# Side-chain swaps in a nanobody against a bacterial polyketide cyclase

Target polyketide cyclase: MTWPALHITRSVDADVASVVAVAGDPARLPEWAAGVSSGIRLEGGRWLSDSPMGAIEIAFTGPRELGILDHDVTLPDGTVVRNPLRVLPNGGGSEVVFTLFRRPGATDVSFAEDAALVAEDLDRLAALVARG

Starting nanobody, numbered sequentially along the chain: EVQVVESGGGLVQPGGSLRLSCAASGFTFSGYNYAMGWYRQAPGNQHERVAIIFSNGSTEYPDSVKGRFTISRDNAKNTGYLQMNSLKSEDTAVYYCAALKLYPWLVTYWGQGTQVTVSS

Predicted structure:
Amino acid sequence: MTWPALHITRSVDADVASVVAVAGDPARLPEWAAGVSSGIRLEGGRWLSDSPMGAIEIAFTGPRELGILDHDVTLPDGTVVRNPLRVLPNGGGSEVVFTLFRRPGATDVSFAEDAALVAEDLDRLAALVARG
Amino acid sequence: EVQVVESGGGLVQPGGSLRLSCAASGFTFSGYNYAMGWYRQAPGNQHERVAIIFSNGSTEYPDSVKGRFTISRDNAKNTGYLQMNSLKSEDTAVYYCAALKLYPWLVTYWGQGTQVTVSS
């Protein structure tokens, strides 16, 4: 069984390495990823961000240097969510791609809200990379 | 619109009980929401988490309310609850429901709050 998918994309006027240097660095996630805006810390080899429900862990799961920015988000109860995030060459720049799946329990309203929030994060990432 | 709305607050004497409700709309607790919790804030104080229930059903409470407060969910009614027993004057606060979703990223949906006043 598969879920409906929406590929949310953002063209960035910077090469893949430049985008990965920002988006693949856990320490910089608070600068552009709203879900981590409270900050992130390295503790015992793990990248942790505080939430109202406890600390969450963020771990990249693939070779980041190849533009593979897939990551797991682990909640304190052990629930894991995997987010596919890719940076592809696009001419002289890059295309950032987040794949959003419509999981059970989502409504049209919540799915549209999720998509809009992802698009906002990618806009912030693009702006951040453009500065330097 | 994705939101949670609290109800059930009010005035109660010390030793009394109240049950707060947290109704979700625009999403379902089952399958979408990874955790929900109850928070309170009294005037002049920092907010305090008083209960959390995770998607796997596990719960956590601070010592200040443990044994007196119980969090629960009714997924069929898309509603969370906080049962508050043996209330004390120090439990007086505005109580907020929070729903946490993890996918695609961490988002917390806060209610607007419901007043609980414990007074003789």

All structures and binding outcomes here were computed, not measured.

## 1. Y103F

The Y103F variant was less likely to bind than the starting nanobody, by the model. In CDR3, Tyr103 had rested against target Val81, Leu100 and Arg103 and hydrogen-bonded to the Phe101 backbone. Phenylalanine kept only the Val81 and Leu100 contacts, suggesting that the hydroxyl helped anchor the ring.

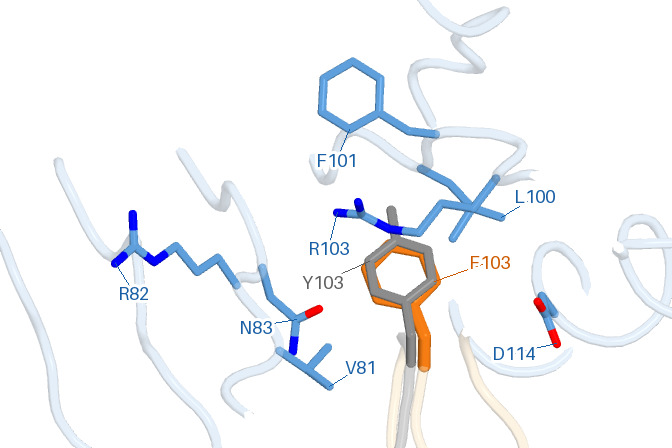
Y103F, with the old side chain gray, the new one orange, and target residues including Val81, Leu100 and Phe101 blue. Each close-up shows one of several predicted models, with close polar atoms joined by dashes; the discussion ignores those that don't recur across predictions.

## 2. S55G+P104V+Y109W

S55G+P104V+Y109W was computed to be strongly unfavorable. Binder Pro104 had nestled among target Phe98, Leu100, Asp114 and Val118, its backbone hydrogen-bonded to Asn83. Binder Tyr109 had hydrogen-bonded to target Glu113, while Ser55 in CDR2 only grazed the surface. The variant could not be placed reliably, leaving the responsible swap unknown.

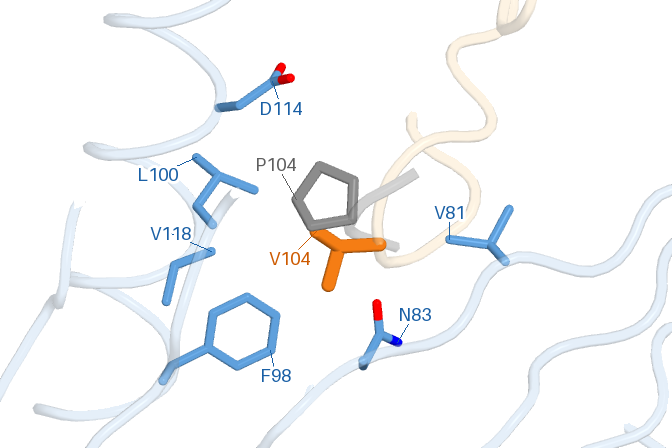
P104V near target Asn83, Phe98, Leu100 and Val118.

## 3. T108L

By the model, T108L made binding far less likely. Both threonine and leucine at this CDR3 position lay against target Pro52, so the contacts did not explain the drop.

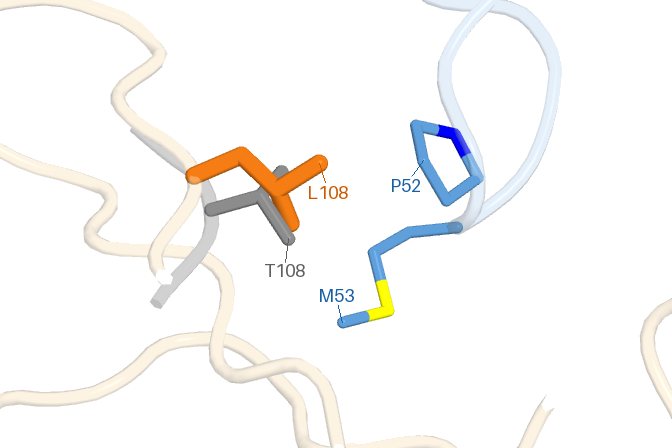
T108L beside target Pro52 and Met53.

## 4. F54Y+L100V+Y103W

The F54Y+L100V+Y103W variant was predicted to be much less likely to bind. In the parent sequence, binder Phe54 and Leu100 both touched target Met53, and binder Tyr103 bonded to the target backbone. Reshaping these side chains together may have spoiled the fit, but no dependable complex emerged to show how.

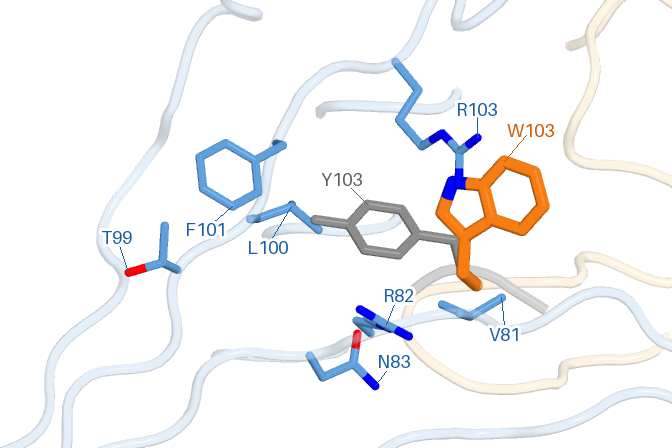
Y103W with target Val81, Leu100, Phe101 and Arg103.

## 5. T108M

T108M was computed to be unfavorable. Methionine still met target Pro52, but framework Trp110 lost its contact there, while binder Val107 gained one with target Leu117. Since leucine also fared poorly, position 108 may have preferred threonine's small, polar, beta-branched side chain.

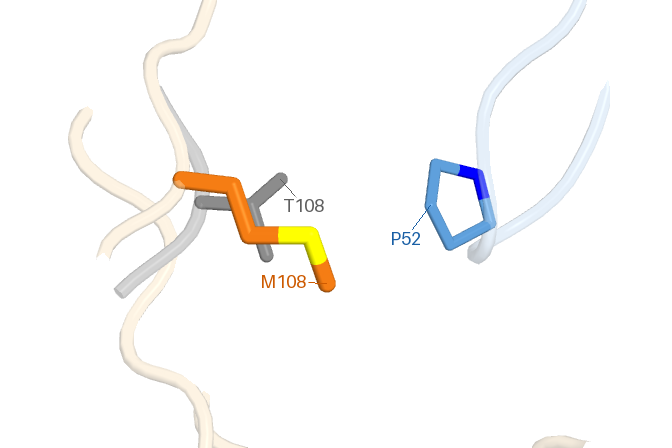
T108M next to target Pro52.

## 6. I52W+Y103W

With I52W+Y103W, the nanobody was far less likely to bind, by the model. Trp52 in CDR2 retained isoleucine's contact with target Met53. Binder Trp103 hydrogen-bonded to target Asn83 but gave up the Phe101 bond and Arg103 contact, and framework Val2 left target Glu113. The new bond evidently could not offset the combined changes.

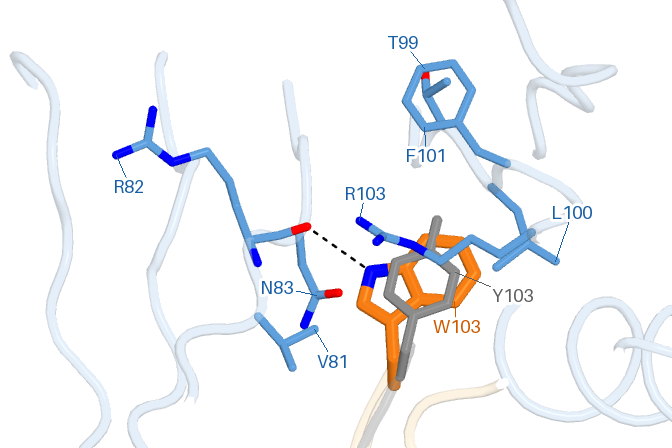
Y103W among target Val81, Asn83, Leu100 and Phe101.

## 7. A98L+K101V+V107M

The CDR3 swaps A98L+K101V+V107M were computed to be highly unfavorable. Binder Ala98 and Val107 had made little or no target contact, whereas Lys101 formed a salt bridge with target Asp114. Removing that charge was a plausible cause, though the variant had no trustworthy structure and the swap was not tested alone.

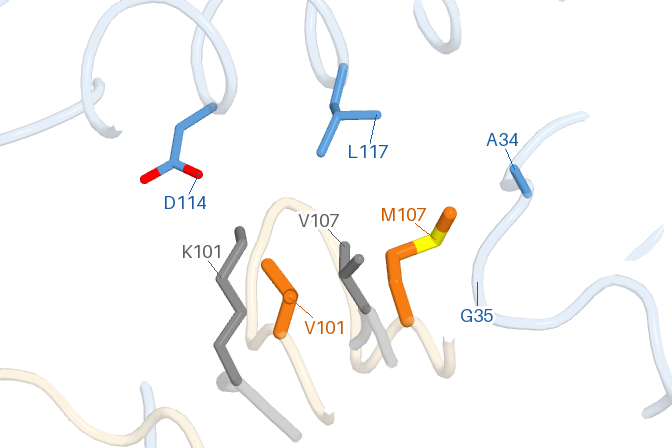
V107M and K101V near target Asp114 and Leu117.

## 8. G26E+K101Y+W105Y

Predicted binding became much less likely with G26E+K101Y+W105Y. The swaps again removed the lysine paired with target Asp114, and shrank the ring lying against target Leu117 and Val118. They also replaced a flexible CDR1 glycine whose backbone bonded to target Thr107. Any of these could have mattered, as the variant's placement was uncertain.

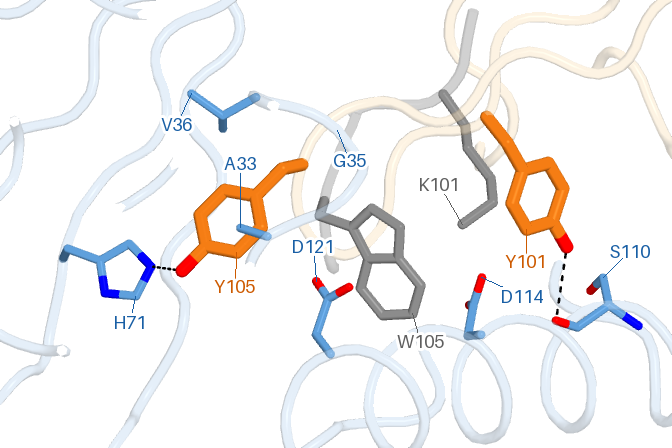
W105Y and K101Y with target Gly35, His71, Asp114 and Asp121.

## 9. F54K+Y103L

F54K+Y103L came out strongly unfavorable in the computation. Binder Lys54 stayed beside target Asp77 without forming a salt bridge, and lost Met53. Binder Leu103 traded all of tyrosine's contacts for one with target Asp114, and neighboring Pro104 lost some packing. Although binder Trp105 gained a hydrogen bond to target Asp121, the aromatic rings seemed hard to replace.

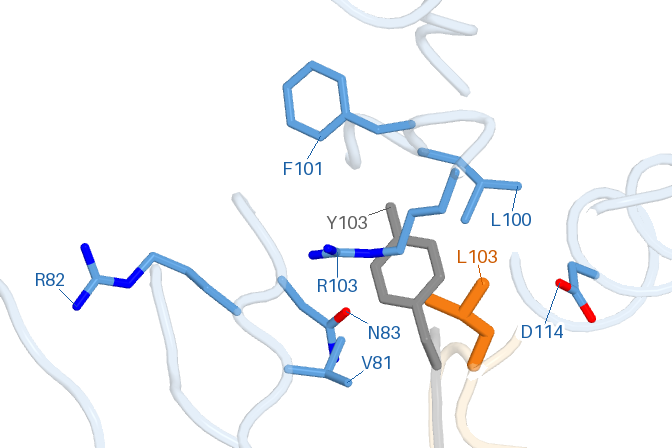
Y103L with target Val81, Leu100, Arg103 and Asp114.

## 10. L102M+L106Q+T108L

The model found L102M+L106Q+T108L less likely to bind. In CDR3, Met102 kept target Leu75 but lost Val73 and Val81. Binder Gln106 hydrogen-bonded to target Ser51 while retaining Ile56, and binder Leu108 stayed on target Pro52. The setback was milder than with T108L alone, so the other swaps may have partly compensated.

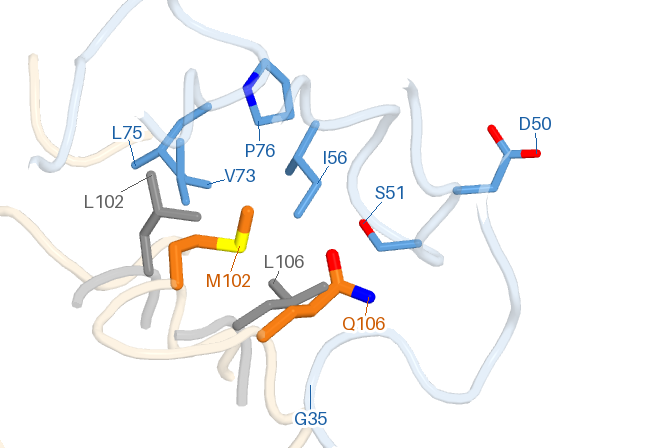
L106Q and L102M near target Ser51, Ile56, Val73 and Leu75.

## 11. L102V

L102V was computed to be favorable, and this variant became the parent sequence. The shorter CDR3 side chain kept target Leu75 and exchanged Val73 and Val81 for Met53. Elsewhere, binder Tyr32 reached target Pro104, binder Trp105 met target Ile58, and binder Asn56 hydrogen-bonded to target Asp77. A compact hydrophobic residue perhaps let the loops settle differently.

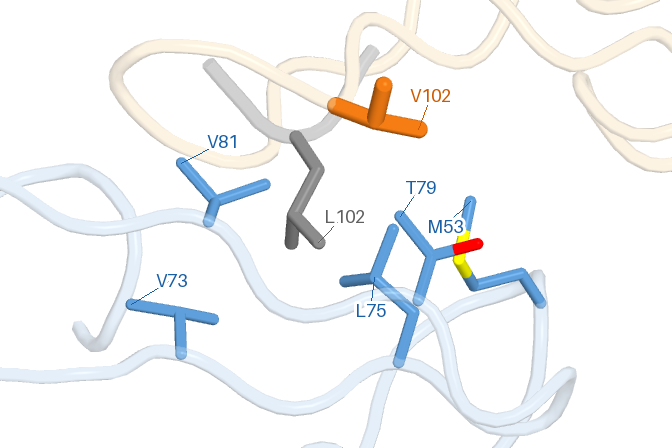
L102V among target Met53, Val73, Leu75 and Val81.

## 12. Y32I+N56S

Adding Y32I+N56S made the nanobody more likely to bind, by the model, and both swaps were carried forward. In CDR1, Tyr32 had leaned on target Pro104. Ile32 touched both Arg103 and Pro104 of the target and hydrogen-bonded to them through its backbone, while binder Asn33 gained bonds to the same residues. In CDR2, Ser56 preserved the bond to target Asp77. A closer CDR1 fit probably helped, though neither swap was isolated.

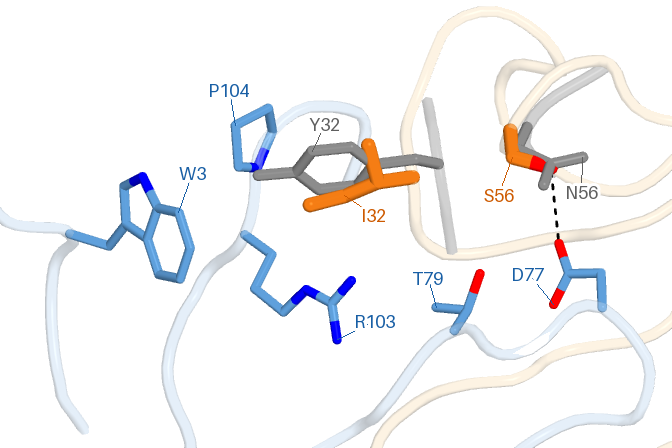
Y32I and N56S with target Asp77, Arg103 and Pro104.

## 13. I32S+L100I

I32S+L100I was computed to be roughly neutral, so the parent sequence stayed. Binder Ser32 hydrogen-bonded to target Arg103 but lost isoleucine's packing, and the CDR1 bonds to target Pro104 disappeared. In CDR3, Ile100 touched target Pro52 as well as Met53. The gain and losses may have canceled.

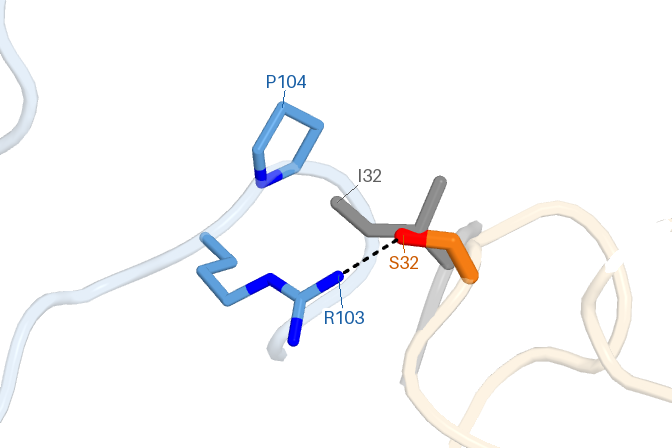
I32S beside target Arg103 and Pro104.

## 14. G31S+N33D+W105T

The G31S+N33D+W105T variant was predicted to be more likely to bind and became the parent sequence. Binder Ser31 settled against target Gly105, which glycine had only brushed. Binder Asp33 replaced hydrogen bonds with a salt bridge to target Arg103, though it sat near the like-charged Asp114.

In CDR3, Trp105 had by then lain against target Ala33, Val36 and His71. The smaller, polar Thr105 instead hydrogen-bonded to the target's Gly35 backbone and touched Leu117, and binder Leu106 also reached Gly35. Charge pairing and reduced bulk could both have contributed.

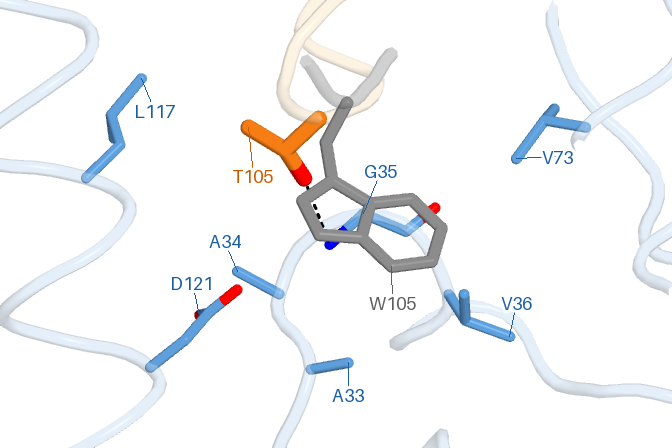
W105T near target Ala33, Gly35, Val36 and Leu117.

## 15. S31V+P104V

S31V+P104V was computed to be very unfavorable and was dropped. Binder Val104 kept target Phe98 but lost Leu100, Asp114 and Val118. In CDR1, Val31 only skimmed target Gly105, and Ile32 lost its backbone bonds. New packing by binder Leu100 and Val107 did not compensate. Proline's rigid ring may have shaped CDR3, although P104V was never tried alone.

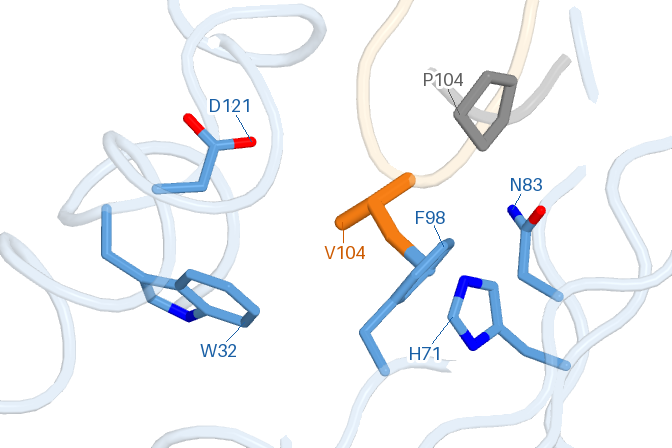
P104V, with the old binder laid onto the new pose, near target Trp32, Asn83 and Phe98.

## The best design and what the target wanted

The best design was variant 14, which carried G31S+Y32I+N33D+N56S+L102V+W105T. By the model, it was far more likely to bind than the starting nanobody, and its interface was predicted with confidence.

Final sequence: EVQVVESGGGLVQPGGSLRLSCAASGFTFSSIDYAMGWYRQAPGNQHERVAIIFSSGSTEYPDSVKGRFTISRDNAKNTGYLQMNSLKSEDTAVYYCAALKVYPTLVTYWGQGTQVTVSS

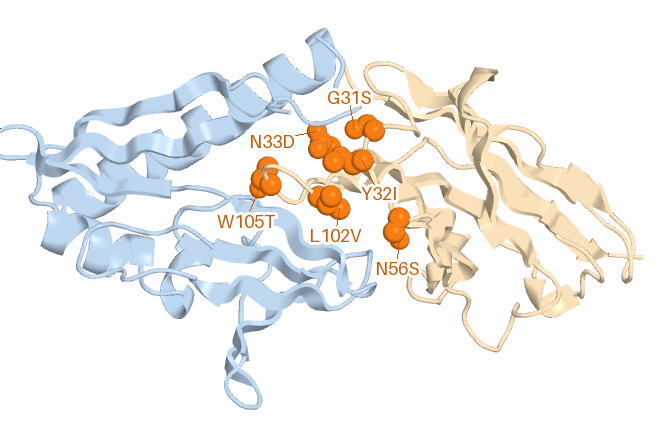
The final complex, with the target pale blue, the binder pale orange and the side chains that differ from the start as orange spheres.

The predictions favored a CDR3 that covered the target's hydrophobic surface with well-fitted side chains: compact Val102 against target Met53 and Leu75, Tyr103 with its hydroxyl available to the target backbone, and Pro104 against target Phe98 and Val118. Nonpolar binder residues at 52, 54 and 100 surrounded target Met53.

Around this core, the favored design paired binder Lys101 with target Asp114 and binder Asp33 with target Arg103. It held the CDR1 backbone at Ile32 close to the target loop and used small polar residues at binder positions 31, 56 and 105, although the evidence for these features came from combined swaps.

The clearest things to avoid, by the model, were removing the hydroxyl of binder Tyr103 and replacing Thr108 with a larger hydrophobic residue. Every combination that replaced binder Lys101, Tyr103 or Pro104 was also computed to be strongly unfavorable.